Interviewer: This site on an O-methyltransferase from the Terrabacteria group mixes aromatic rings with acidic and basic side chains. How can a binder cover the greasy parts without stranding charges away from water? The starting point is a 122-residue nanobody, with each chain numbered sequentially rather than by an antibody scheme.

Target sequence: MDELQGVQRPMHAERVSKCAAEYGFTASCDDLTGSFLRMLAANRRQSTILELGTGVGHSTAWLLDGMDQDSRLYSVEMDEQCSNIAREVLGDDPRLHLFAQDGGEYIEQHKSEQYDVIFADTWPGKFYLVEEVLGMVKPGGLYIIDDLNPQPNWPEDHEDKVSKLVSYLESREDFHLSKLNWSTGLILMTKKS

Starting nanobody: DVQLVESGGGLVQPGGSLRLSCAASGFTSSIVGMGWFRQAPGKEREFIGAIIFEEDTTFYAVSEKGRFTISRDNSKNTLYLQMNSLRPEDTAVYYCAADDLISILPGLLDYWGQGTLVTVSS

In silico complex, binder last:
């Protein structure tokens, strides 16, 4: 099955890729993950979404395309240049709140807040501060991480860190867990009601 | 065997400075970072800040922002806590900690030092 056949890329995701290329970024767009995130965002009404790791805004654009007009997306990126690219293309969308900020600092400052969906695309909320971020998920809400299947470019120790993370997530009795071989490997967790 | 040994505690006057050290050994490849915590008499152990090794980033408890600085000496496997503008309410036992998934919640960290006492008194 061709997972992308018949899937239309959002215009803003194409604009993000084009703008990023003009600034010399060659980061690949993971449209498989993006299309999945859009479907999840569209399946919720009036939701509050946290994205840890805006990057240049590729997954951000997919999330926005799925969201209704009353949903809000909070997206955090430590790299100021990447955040500025996302802001240039996506910054006029009133549903989007971009933070050029360290992810660990964001989590410390916002740990008492609750979100319907959390996508952890960088180390904060994925490889550290995981307990805190899981605590920020509403009952019935989602925690999503990617990049869990072995890749040739992984640092020597990375597989051990992924294994420890997965074991920790498996141990959580307050969440339902699904592991998917979709794209780079995903874990989805729904906080029990 | 993961071992953490704090040092550098002592008596210091209000407004003074103190630098704590934590000598670390026996880390496995899964240890993500190290953190500093403190415990005042009769209080719960509280988070100060942490360093994440591979990202080479630090983050701090909001209440401690600006006075305390965490740094690391990779060649000696030592974590430092620089404390400035010390106040009597900073009197506590200071602990370093390490774990696979650094948390600000002390009960979720497996590896602790024995602590070093800091007393801020005139």

Designer: All the structures and outcomes here are computed predictions, untested by experiment. Initially, the nanobody's CDR2 loop lies against the target's Met78, Trp123, Tyr128 and Leu129, while CDR3 meets Leu129, Glu131, Glu132 and Lys164. Each variant is made from the best design so far, the working design, and compared with it.

Interviewer: How would you characterise the outcome of I102T?

Designer: Predicted binding is severely impaired. Ile102 in CDR3 makes a backbone-to-backbone hydrogen bond with target Leu129, and with threonine no reliable pose emerges. Threonine has the same backbone groups, so its smaller, more polar side chain is the likely problem.

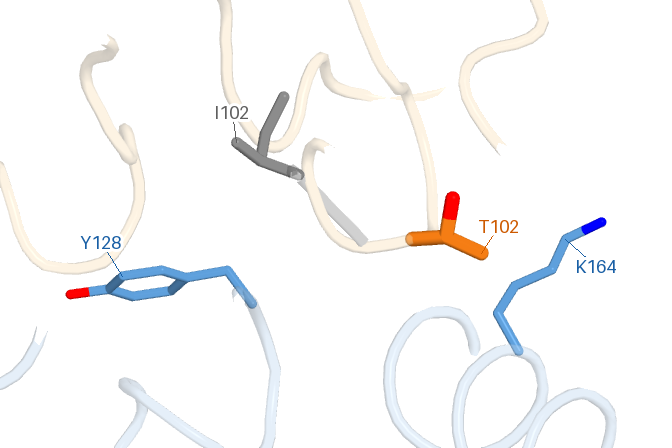
I102T is overlaid on the earlier pose near target Tyr128 and Lys164, with the old side chain gray, the new one orange and target residues blue. The close-ups each come from a single predicted structure, whose polar contacts are dashed; the discussion ignores those that don't recur across predictions.

Interviewer: Compared with the working design, does I52L improve binding?

Designer: No, predicted binding declines sharply. Ile52 in CDR2 rests against target Trp123 and Tyr128, whereas the leucine variant cannot be placed with confidence. The two residues differ only in branching, which suggests that shape matters here.

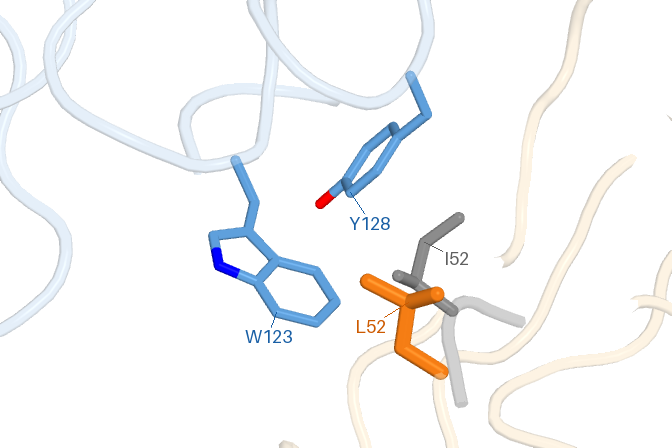
I52L is shown with target Trp123 and Tyr128.

Interviewer: Does D100E weaken or strengthen binding?

Designer: It greatly weakens modelled binding. Asp100 in CDR3 forms a salt bridge with target Lys164, while the longer glutamate leaves only a backbone hydrogen bond there. The pose shifts: binder Leu101 reaches target Asp160 and Lys161, but CDR2 loses its salt bridge to Lys161 and some packing against Trp123 and Met78.

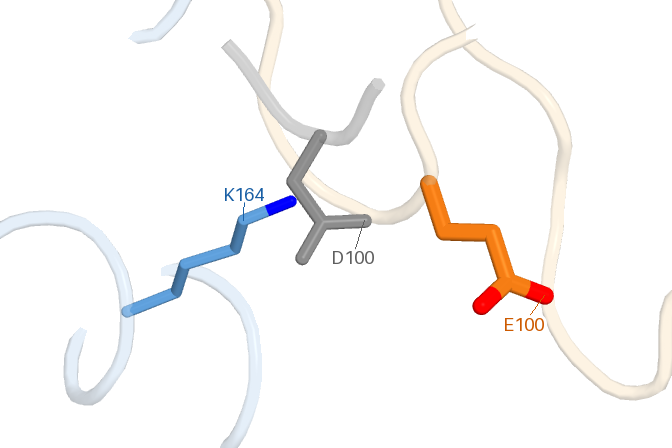
D100E is shown near target Lys164, with the old binder overlaid on the new pose.

Interviewer: Does the E54Q variant enhance binding?

Designer: No, computed binding is essentially unaltered. Glu54 in CDR2 touches target Trp123 and pairs with Lys161, but also sits near the negative Asp157. Glutamine keeps the ring contact and drops both the attraction and the repulsion, which may cancel.

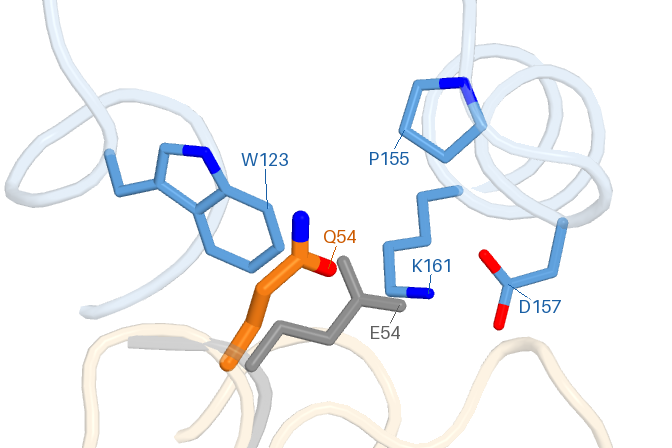
E54Q is shown with target Trp123, Asp157 and Lys161.

Interviewer: What is the outcome of F59Q?

Designer: Predicted binding is badly impaired. Phe59 in CDR2 covers target Gly104, Tyr128 and Leu129, and glutamine leaves no dependable pose. A flexible amide is probably a poor substitute for a broad ring on this nonpolar patch.

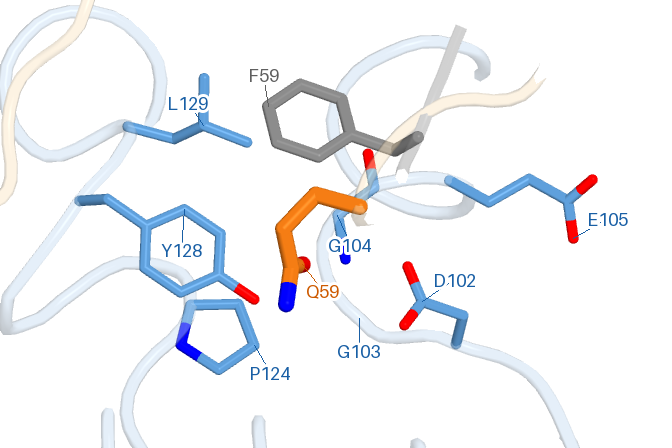
F59Q is overlaid on the earlier pose near target Gly104, Tyr128 and Leu129.

Interviewer: Does V32A/T57K/I102M improve on the working design?

Designer: No, modelled binding declines steeply, so the starting sequence remains the working design. Beforehand, Val32 in CDR1 has no consistent contact, Thr57 in CDR2 touches target Met78, and Ile102 has its backbone bond to target Leu129. The variant has no trustworthy pose, and no single mutation can be blamed.

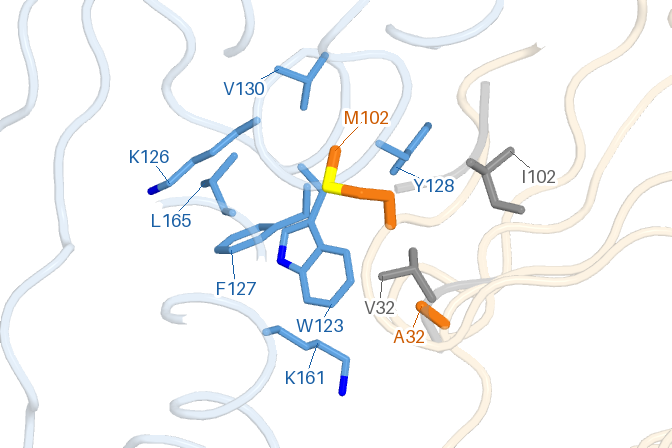
I102M and V32A are overlaid on the earlier pose among target residues including Trp123, Phe127, Tyr128 and Leu165.

Interviewer: Does E55L weaken or strengthen binding?

Designer: It strengthens predicted binding and enters the working design. Glu55 in CDR2 lies against target Trp123 and hydrogen-bonds to Tyr128, whereas leucine packs against both rings. Nonpolar contact is plausibly worth more here than a hydrogen bond that requires partly stripping water from a charge.

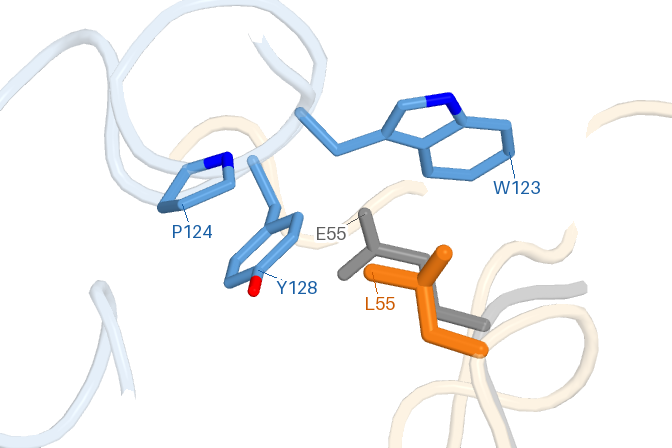
E55L is shown with target Trp123, Pro124 and Tyr128.

Interviewer: Does V32I/L55F/L105I enhance binding?

Designer: No, it greatly reduces computed binding and is dropped. Binder residue 32, which now touches target Lys161, adds Tyr128 as isoleucine. But Phe55 loses leucine's steady contact with both rings, and in CDR3, Ile105 only grazes target Glu131 and Glu132, where Leu105 packs against Glu131. Other contacts rearrange too, so the individual effects cannot be separated.

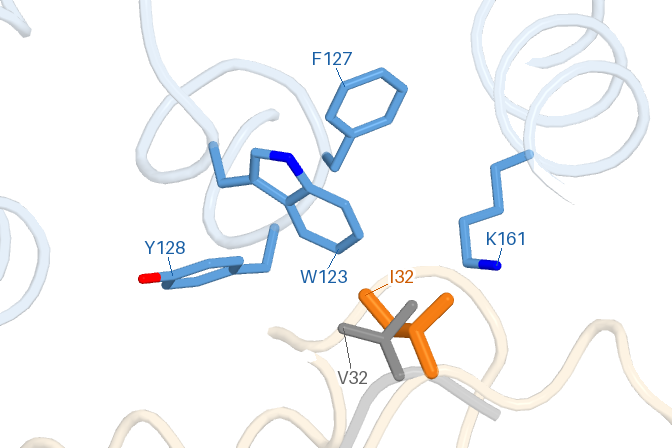
V32I is shown with target Trp123, Phe127, Tyr128 and Lys161.

Interviewer: How would you characterise L108K?

Designer: Predicted binding improves, and the mutation is carried forward. Leu108 in CDR3 lies against target Glu131. Lysine keeps that contact and adds a salt bridge, which probably explains the gain. Elsewhere, CDR1 picks up contacts with target Asp160, Lys161 and Lys164, while some with Glu108 and Val130 disappear.

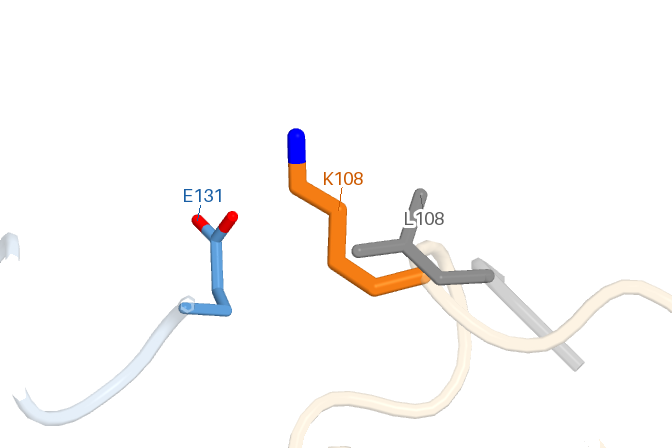
L108K is shown with target Glu131.

Interviewer: Against that working design, does S30T/I102F/I104T improve binding?

Designer: Yes, modelled binding improves, and all three are kept. Phe102 nestles among target Phe127, Val130, Lys164, Leu165 and Tyr168, and backbone bonding at this position extends from Leu129 to Val130 and Glu131. Thr104 gives up isoleucine's packing against target Lys111 and Glu132, but keeps the backbone bond to Glu132 and adds a side-chain one. Thr30, like serine, touches target Asp160 and Lys164. The ring filling a largely hydrophobic pocket is an appealing explanation, but this variant does not isolate it.

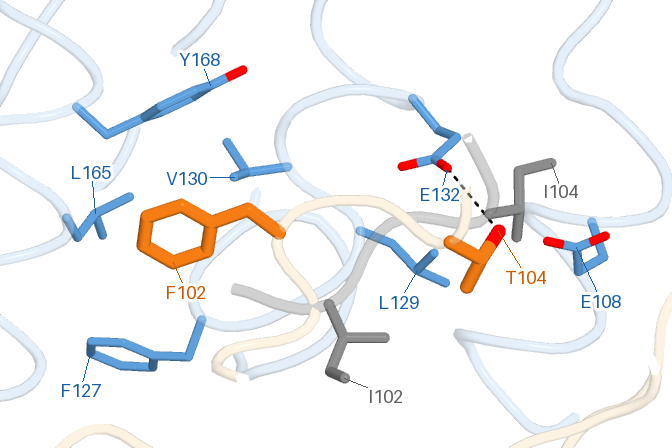
I102F and I104T are shown with target residues including Phe127, Val130, Glu132, Leu165 and Tyr168.

Interviewer: Does F102H weaken or strengthen binding?

Designer: It weakens predicted binding drastically. Phenylalanine's pocket contacts and backbone bonds give way to an uncertain pose. Histidine is aromatic but smaller and more polar, so together with I102T this suggests that the position needs hydrophobic bulk.

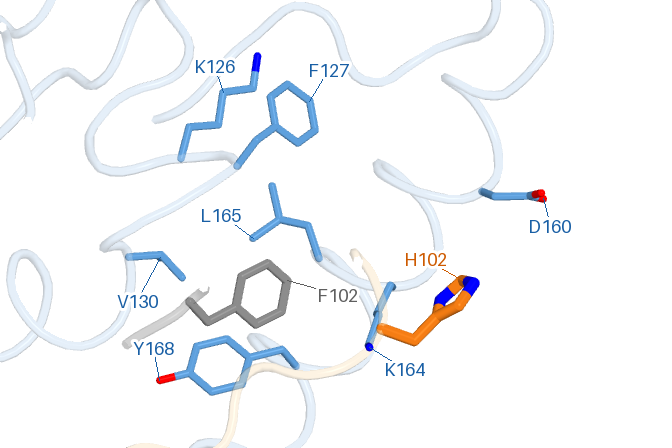
F102H is overlaid on the earlier pose near target Phe127, Val130, Leu165 and Tyr168.

Interviewer: Does I52Q enhance binding?

Designer: No, computed binding is about the same, and isoleucine stays. Ile52 now touches only target Tyr128. Glutamine reaches Trp123 as well, but binder Val32 loses Trp123 and Leu55 loses Tyr128, perhaps an even trade. The position apparently need not be hydrophobic. The contacts do not explain why leucine fares so much worse, though that mutation sits in a different design.

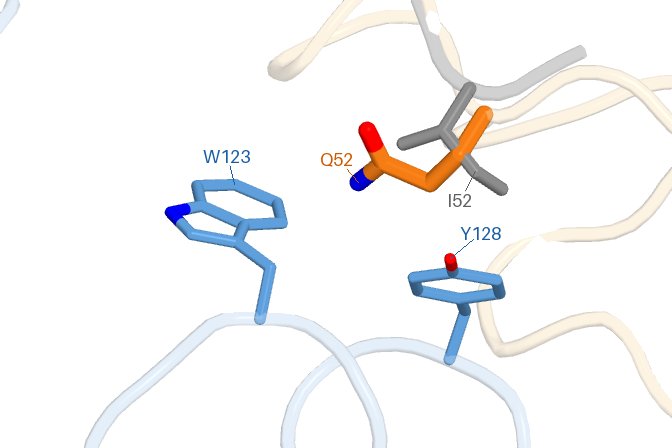
I52Q is shown with target Trp123 and Tyr128.

Interviewer: What is the outcome of D100E in the present working design?

Designer: Predicted binding is essentially unchanged, so aspartate remains. Both residues lie against target Lys164 and form the salt bridge. The same mutation displaces the starting design, so the contacts acquired since may hold the loop well enough to accommodate the extra length.

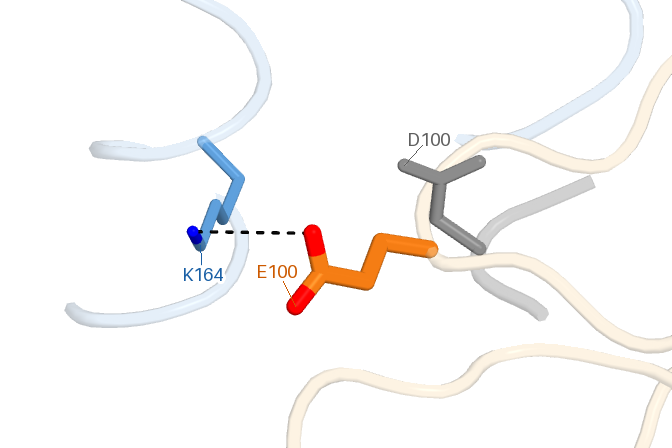
D100E is shown with target Lys164.

Interviewer: Does S29E improve on the working design?

Designer: No, modelled binding declines. Ser29 in CDR1 touches target Asp157 and Asp160, hydrogen-bonds to Asp160 and has a backbone bond to Lys161. Glutamate retains only the Asp157 contact, and binder Glu54 also ends up near that aspartate. Lost hydrogen bonds and crowded negative charges are the likely causes.

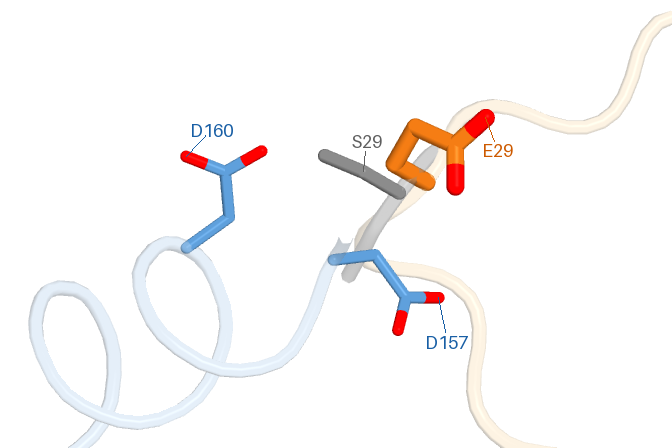
S29E is shown with target Asp157 and Asp160.

Interviewer: Does S103R weaken or strengthen binding?

Designer: Neither; predicted binding is steady, and serine stays. Ser103 in CDR3 touches target Glu131 and hydrogen-bonds to Glu132. Arginine keeps the first contact, loses the bond and forms no salt bridge despite the nearby acids. Binder Phe59 also loses contact with target Glu105. The contacts do not show why these losses cost so little.

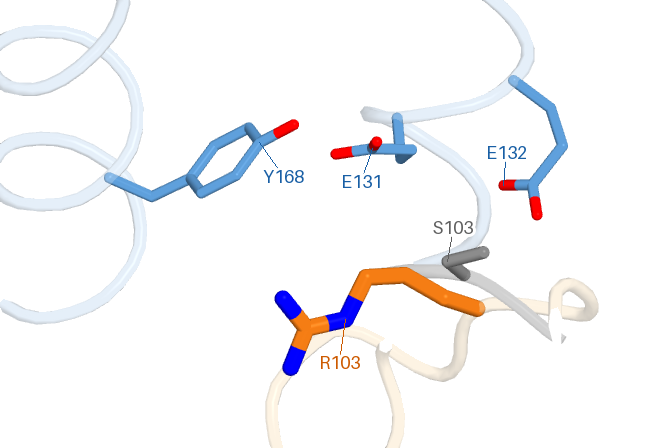
S103R is shown with target Glu131, Glu132 and Tyr168.

Interviewer: Which design is best overall?

Designer: The one carrying S30T/E55L/I102F/I104T/L108K. It has a confidently modelled interface and is predicted to bind far better than the start.

Its sequence: DVQLVESGGGLVQPGGSLRLSCAASGFTSTIVGMGWFRQAPGKEREFIGAIIFELDTTFYAVSEKGRFTISRDNSKNTLYLQMNSLRPEDTAVYYCAADDLFSTLPGKLDYWGQGTLVTVSS

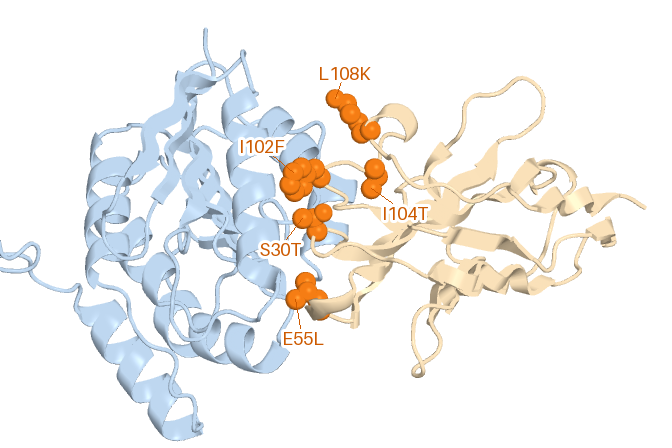
The whole final complex is shown with the target pale blue, the binder pale orange and side chains that differ from the start as orange spheres.

Interviewer: What does this target want from a binder?

Designer: The predictions favor hydrophobic side chains at three binder positions: Phe102 in the pocket by target Phe127 and Tyr168, Phe59 over target Tyr128 and Leu129, and Leu55 against target Trp123 and Tyr128. CDR3 also pairs its backbone with the target's from Leu129 to Glu131.

Around that core, they favor matched polar partners: binder Lys108 with target Glu131, an acid at 100 with target Lys164, and Ser29 with target Asp160. Thr104 suits target Glu132, though its separate contribution is unknown. Glutamine at 54 and arginine at 103 are tolerated without gain.

They argue against polar replacements at binder positions 59 and 102, and against an acid at 29. Positions 52 and 100 call for care, because even a conservative mutation can be costly, and a result in one design may not carry over to another.